Student: What surface does this nanobody cover on its target, a bacterial MoaD/ThiS family protein?

The target sequence is: MKCTIVVELKLFMFLKKHLPKTAAEGKVQLEFEKGATVKDLLSRMGIPVEDDNIIVINGIAYKQNDTTNALELNDGDTIAIFPPIAGGSRLLPDLRR

The starting nanobody is: QVKLEESGGGSVQAGGSLRLSCAASGHISDTYIMGWFRQVPGKEREGVARILVGVGVTWYADSVRDRFTISQDNAKNTVYLQMNSLKLEDTAIYYCTLADIEDYSDDGSNAVWGQGTQVTVSS

Backbone model:
Amino acid sequence: MKCTIVVELKLFMFLKKHLPKTAAEGKVQLEFEKGATVKDLLSRMGIPVEDDNIIVINGIAYKQNDTTNALELNDGDTIAIFPPIAGGSRLLPDLRR
Amino acid sequence: QVKLEESGGGSVQAGGSLRLSCAASGHISDTYIMGWFRQVPGKEREGVARILVGVGVTWYADSVRDRFTISQDNAKNTVYLQMNSLKLEDTAIYYCTLADIEDYSDDGSNAVWGQGTQVTVSS
Repeated sequence: MKCTIVVELKLFMFLKKHLPKTAAEGKVQLEFEKGATVKDLLSRMGIPVEDDNIIVINGIAYKQNDTTNALELNDGDTIAIFPPIAGGSRLLPDLRR
Repeated sequence: QVKLEESGGGSVQAGGSLRLSCAASGHISDTYIMGWFRQVPGKEREGVARILVGVGVTWYADSVRDRFTISQDNAKNTVYLQMNSLKLEDTAIYYCTLADIEDYSDDGSNAVWGQGTQVTVSS
């Protein structure tokens, strides 16, 4: 039984500063123990868990909050993280159904 | 080069509805944002609604939240703005915009802009 999972993470815009210098095209593959969460991924990358980024998991978009941070990662997950697009403006995101 | 074709503007009485369309063609990046700004002559342009195309994440100005809905077609080349419960203050020129997410800016300075379409709400 496999005890580790591998996910693909893509970071966008200024969030790419959290990637190792060897990352190509803003992407990195990450290995975790089974049961790892979005919070564990954020911590690994040095992304503050209290930030309000947008997290897309397998094509489904969530806002970064305590509920999303608790979601479990699965082997083969694709994850993209975007900063708030409407920073400073009056636009408000409409996330998670 | 990316081209934007806007349609759907016009005149309507307050409380009415209009639907704007914007079709993008040309070389389009993998991850991009489309949306609308509006401008009353003599005033600053303001963002109205945006969508992260393909993913479907949307943003709205507080003044239009719950009245306007931005959406995308199945081919991901066209976005729509459904404008319901229109008010006199919604009268403006509406501009479609498109930007690569890496070039995105709040004021649309790095975006491709459409020609604009007039929306007029009367009492």

Tutor: It covers a hydrophobic patch on the target's strands, formed by Phe12, Ile54, Val56 and Phe82, and a loop stretch from Ile85 to Asp94. Numbering is sequential along each chain, with no antibody scheme. None of these binders has been made or assayed, so structures and binding effects alike are predictions.

All three of the binder's CDR loops touch the patch. Its Trp59 lies against target Ile54, Ile85, Leu91, Leu92 and Pro93, while its Thr58 and Tyr60 form backbone hydrogen bonds with target Asp94 and Leu92.

Student: What does the binder mutation Y104D do?

Tutor: It is computed to be unfavorable. Tyr104 in CDR3 rests against target Ile85, and aspartate puts a small, charged group in place of the ring, probably a poor partner for isoleucine. The variant has no reliable pose from which to read new contacts.

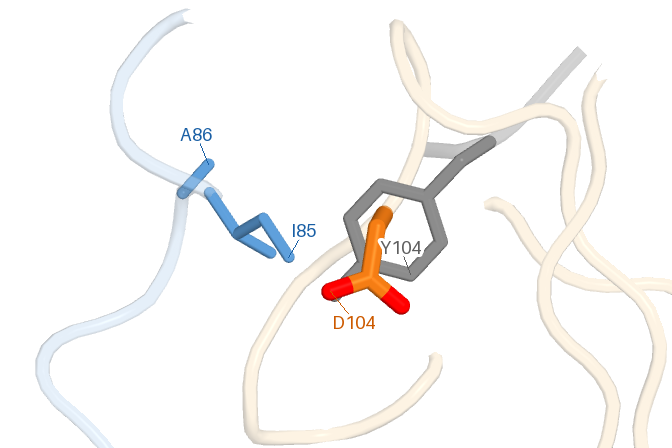
Y104D is shown near target Ile85 and Ala86, with the old side chain gray, the new one orange and target residues blue. Throughout, dashed lines are the polar contacts of just the one model drawn; the text counts only contacts that most of the models share.

Student: And I33V+L52N+V55I?

Tutor: That combination is computed to be strongly unfavorable. Ile33 in CDR1 touches target Ile85, while Leu52 and Val55 in CDR2 touch target Phe82 and Val56. A polar amide beside the phenylalanine may be costly, but the new arrangement is uncertain and no mutation can be singled out.

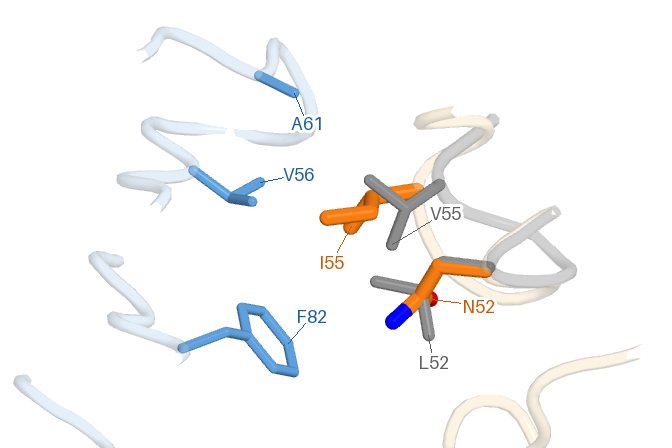
V55I and L52N are overlaid on the earlier pose, beside target Val56, Ala61 and Phe82.

Student: How does T31L+V55A+Y104F fare?

Tutor: It is computed to be unfavorable. Thr31 in CDR1 sits against target Phe12 and Phe82, where leucine adds bulk. Alanine shortens the side chain facing target Val56, and phenylalanine removes the hydroxyl of binder Tyr104. Without a dependable pose, any of these could be responsible.

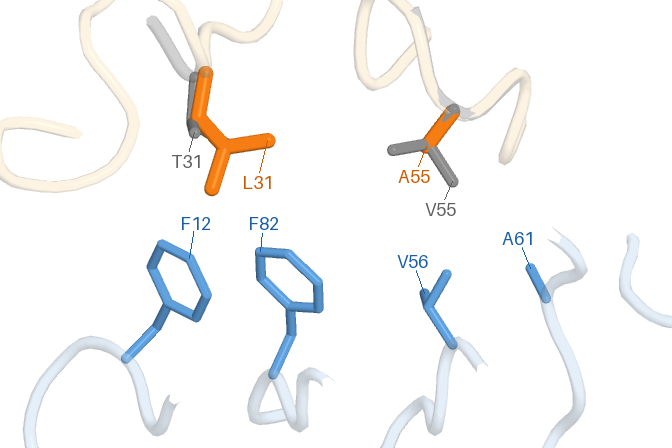
V55A and T31L are overlaid on the earlier pose, near target Phe12, Val56 and Phe82.

Student: What about V55D+V57M+D106H?

Tutor: Together they are computed to be strongly unfavorable. The binder's valines cover target Val56 and Ile54, and Asp106 in CDR3 meets target Ala86 and Ser89. Burying a charge on the hydrophobic strands is a plausible cost, though the variant cannot be placed reliably and the other mutations may contribute.

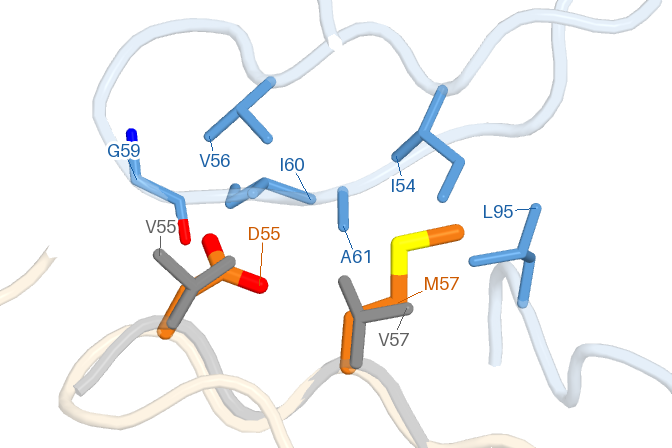
V57M and V55D are overlaid on the earlier pose, near target Ile54, Val56 and Ala61.

Student: What happens with R50Y alone?

Tutor: The swap is computed to be highly unfavorable. Arg50 in CDR2 lies against target Leu91. Where tyrosine would settle is unclear, but a rigid ring may be unable to replace arginine's flexible chain and charged tip.

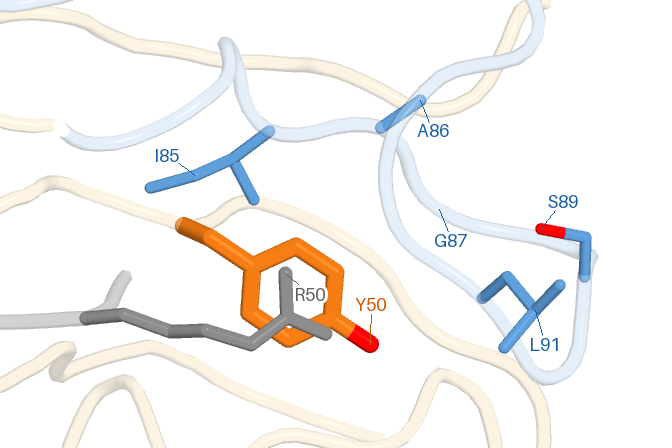
R50Y is shown with target Ile85, Gly87, Ser89 and Leu91.

Student: And L52W+W59I+Y104V?

Tutor: This variant is computed to be strongly unfavorable. It puts a bulky ring where binder Leu52 meets target Phe82, and removes the aromatic rings that touch target Ile85. No trustworthy pose emerges. Losing the broad surface of binder Trp59 is a likely contributor, but its effect is not isolated.

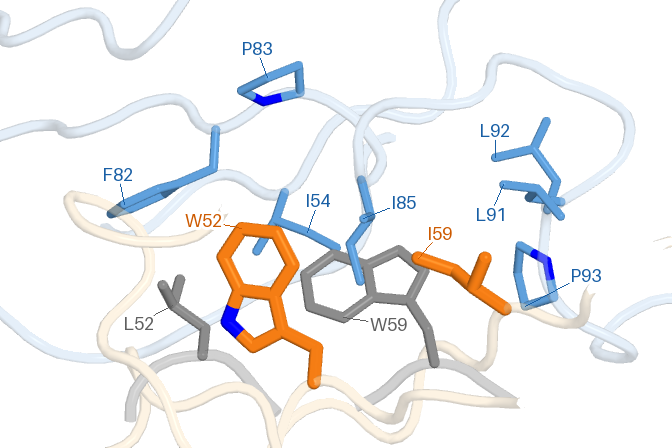
W59I and L52W are shown with target Ile54, Phe82, Ile85 and Leu91.

Student: What comes of I33F+W59K+Y104L?

Tutor: The result is computed to be highly unfavorable. All three original binder residues touch target Ile85, and their replacements cannot be positioned with confidence. Lysine offers a charge and a thin chain where tryptophan offers a flat face, which may suit this greasy surface poorly, though the other changes could matter too.

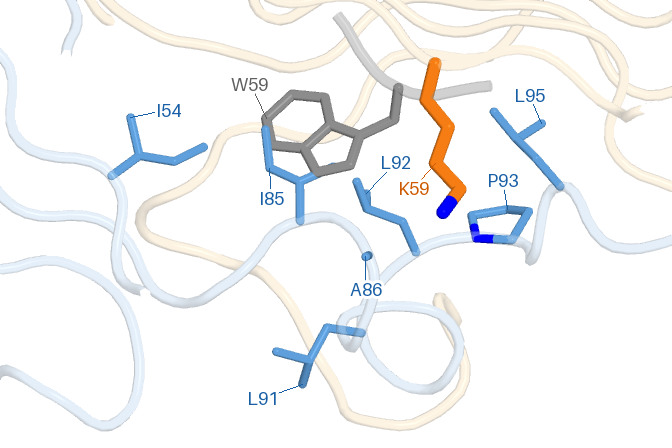
W59K is shown with target Ile54, Ile85, Leu91, Leu92 and Pro93.

Student: How about I101M?

Tutor: Methionine there is computed to be unfavorable. Ile101 in CDR3 nestles against target Phe12 and Phe82. Methionine is also hydrophobic, so its shape or greater flexibility may be the difficulty, but there is no clear pose to confirm that.

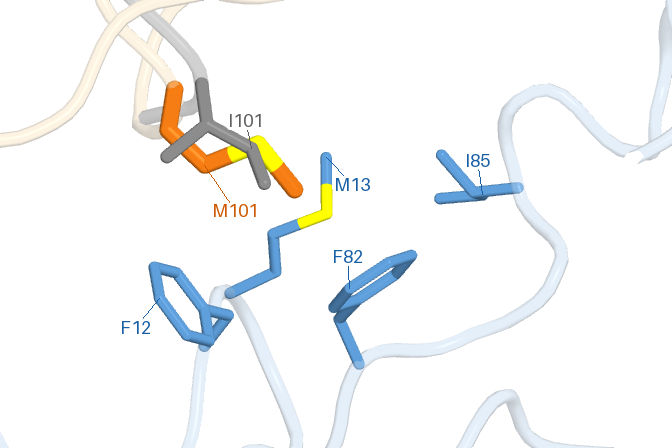
I101M is shown with target Phe12, Met13 and Phe82.

Student: And I101P?

Tutor: It too is computed to be unfavorable. Proline has less reach toward those target phenylalanines and restricts the CDR3 backbone. Either could matter, as its placement is unresolved.

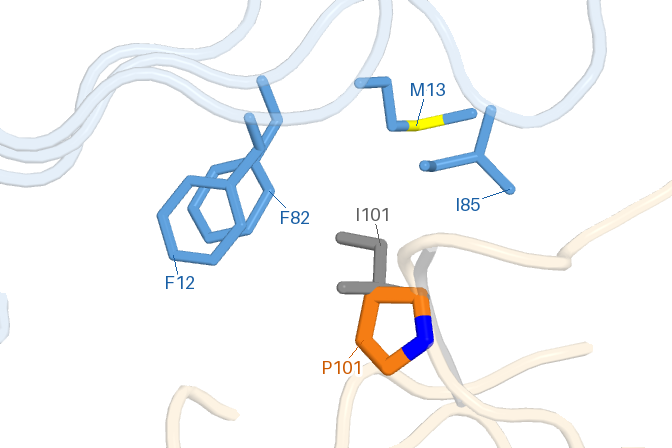
I101P is overlaid on the earlier pose, near target Phe12, Met13 and Phe82.

Student: What does Y104W do?

Tutor: It is computed to be roughly neutral, so the starting nanobody remains the best design so far. Tryptophan keeps tyrosine's contact with target Ile85 and adds Met13, Ala86, Gly87 and Gly88. Binder Arg50 gains a hydrogen bond to the backbone of target Gly87, and binder Trp59 trades target Ile85 for Gly87. A wider footprint need not improve predicted binding.

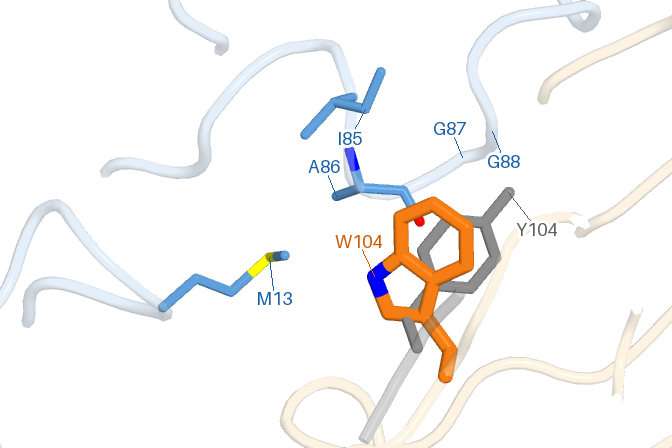
Y104W is shown with target Met13 and Ile85 through Gly88.

Student: What about I33L+L52T+I101L?

Tutor: This set is computed to be favorable and becomes the best design so far. Binder Leu101 retains target Phe12 and Phe82 and also reaches Met13 and Ala86. Binder Thr52 still meets target Phe82, while binder residue 33 leaves target Ile85 and only grazes Ala86.

Elsewhere, binder Asp30 gains a salt bridge with target Lys10, binder Arg50 hydrogen-bonds to the backbone of target Gly87, and binder Trp59 shifts from target Ile85 to Gly87. Leucine's branching may fit the aromatic patch better at 101, but the credit belongs to the three mutations jointly.

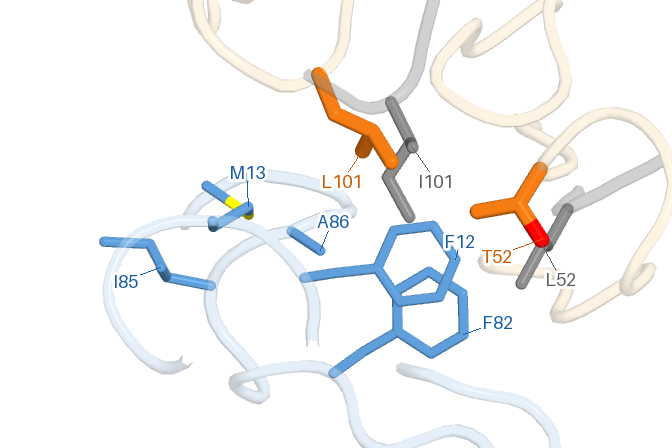
I101L and L52T are shown with target Phe12, Met13, Phe82 and Ala86.

Student: On that new background, how does V57A+E102I+Y104F fare?

Tutor: It is computed to be strongly unfavorable. Glu102 in CDR3 forms a salt bridge with target Lys16 and a hydrogen bond to the backbone of Met13, and an isoleucine side chain can make neither. Alanine also trims the side chain facing target Ile54 and Phe82, and binder Tyr104, now against target Gly88, loses its hydroxyl. The pose is uncertain, and these possible costs cannot be separated.

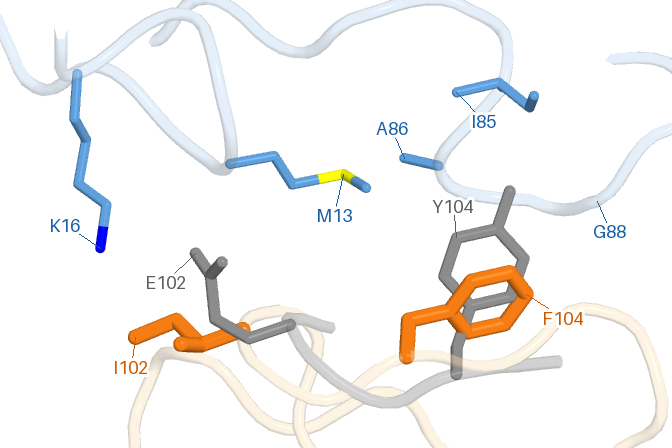
Y104F and E102I are overlaid on the earlier pose, near target Met13, Lys16 and Gly88.

Student: And Y104P?

Tutor: Proline here is computed to be highly unfavorable. It removes the ring lying against target Gly88 and may distort CDR3, although no reliable structure shows this. Considering aspartate and tryptophan as well, the position seems to prefer a large aromatic.

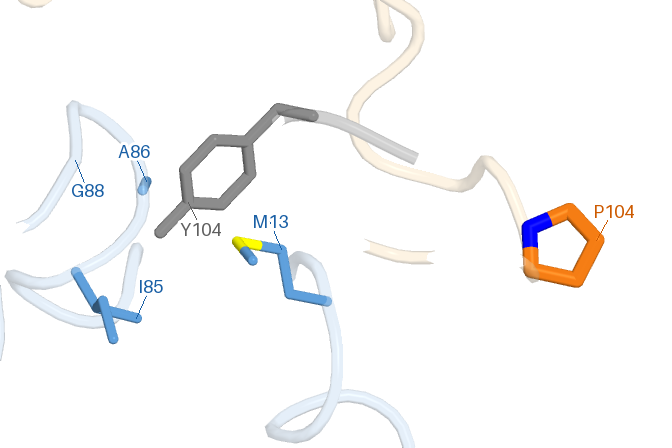
Y104P is overlaid on the earlier pose, near target Met13, Ile85, Ala86 and Gly88.

Student: What happens with L33P?

Tutor: It is computed to be strongly unfavorable. Binder Leu33 only brushes target Ala86, and proline's contacts are unknown, so direct contact explains little. Proline may disturb the backbone at the end of CDR1.

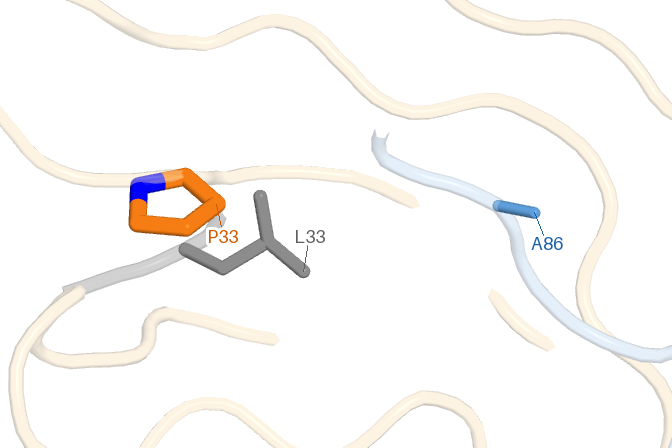
L33P is shown beside target Ala86.

Student: And L33V?

Tutor: Valine is also computed to be strongly unfavorable. It gives no settled pose, and the faint contact with target Ala86 again fails to explain the effect. Since valine lacks proline's backbone restriction, a shared explanation might be that both are too short to support neighboring binder residues.

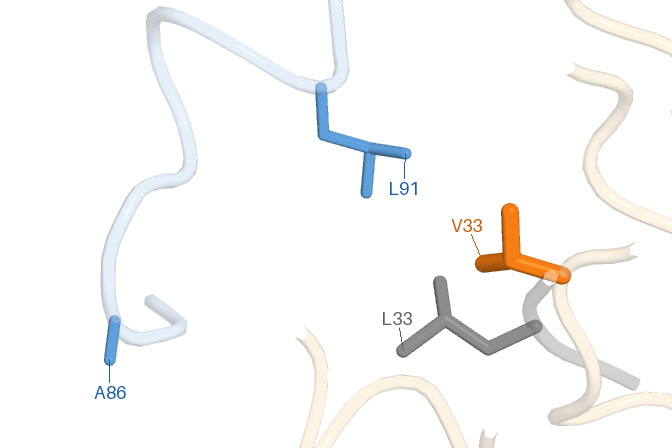
L33V is shown with target Ala86 and Leu91.

Student: What does V57L do?

Tutor: The mutation is computed to be favorable and is carried into the best design so far. Binder Val57 touches target Ile54 and Phe82, and leucine keeps both while extending to Val56. The extra carbon probably fills the hydrophobic patch more completely.

Binder Trp59 gains a hydrogen bond to the backbone of target Ala86 but loses touch with Ile54. Binder Asp106 reaches target Arg90, while binder Glu102 gives up its hydrogen bond to target Met13.

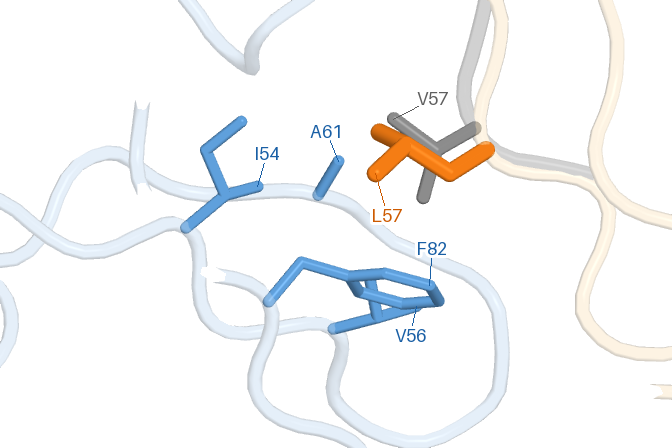
V57L is shown with target Ile54, Val56, Ala61 and Phe82.

Student: From there, what about R50N+L57Q+D106T?

Tutor: That variant is computed to be highly unfavorable. Asparagine may be too short to copy binder Arg50's hydrogen bond to target Gly87, and glutamine brings polarity to the hydrophobic patch. Threonine may disrupt binder Asp106's hydrogen bonds to the side chain and backbone of target Ser89. With no credible pose, the cause stays open.

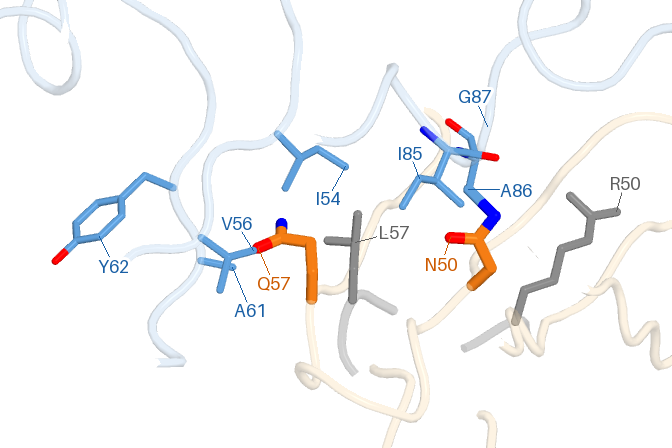
L57Q and R50N are shown with target Ile54, Val56, Ala86 and Gly87.

Student: Which design is best overall?

Tutor: The one carrying I33L+L52T+V57L+I101L. It is computed to be far more favorable than the start, with moderate confidence in its predicted interface.

Its sequence is: QVKLEESGGGSVQAGGSLRLSCAASGHISDTYLMGWFRQVPGKEREGVARITVGVGLTWYADSVRDRFTISQDNAKNTVYLQMNSLKLEDTAIYYCTLADLEDYSDDGSNAVWGQGTQVTVSS

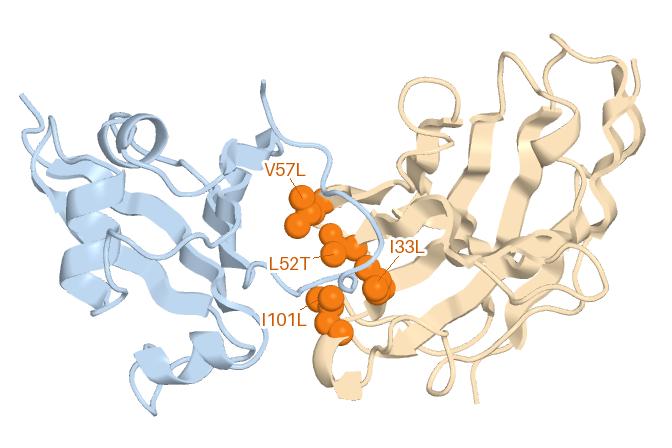
The whole final complex is shown with the target pale blue, the binder pale orange and side chains that differ from the start as orange spheres.

Student: What does this target want from a binder?

Tutor: The predictions favor medium-sized aliphatic side chains over the strands, with binder Val55, Leu57 and Leu101 together covering target Phe12, Ile54, Val56 and Phe82. Leu57 has support on its own, whereas Leu101 arrives together with Thr52 and Leu33.

Along the target's loop, they favor aromatic surfaces and hydrogen bonding: binder Trp59, a large aromatic at 104, Arg50 toward target Gly87 and Asp106 toward target Ser89. Backbone pairing through binder Thr58 and Tyr60 persists, and binder Asp30 pairs with target Lys10, though no variant probes these.

They disfavor valine or proline at binder position 33, tyrosine at 50, methionine or proline at 101, and aspartate or proline at 104. Replacing Trp59 or putting charged or polar groups at 55 and 57 also looks risky, although that evidence comes only from combined mutations.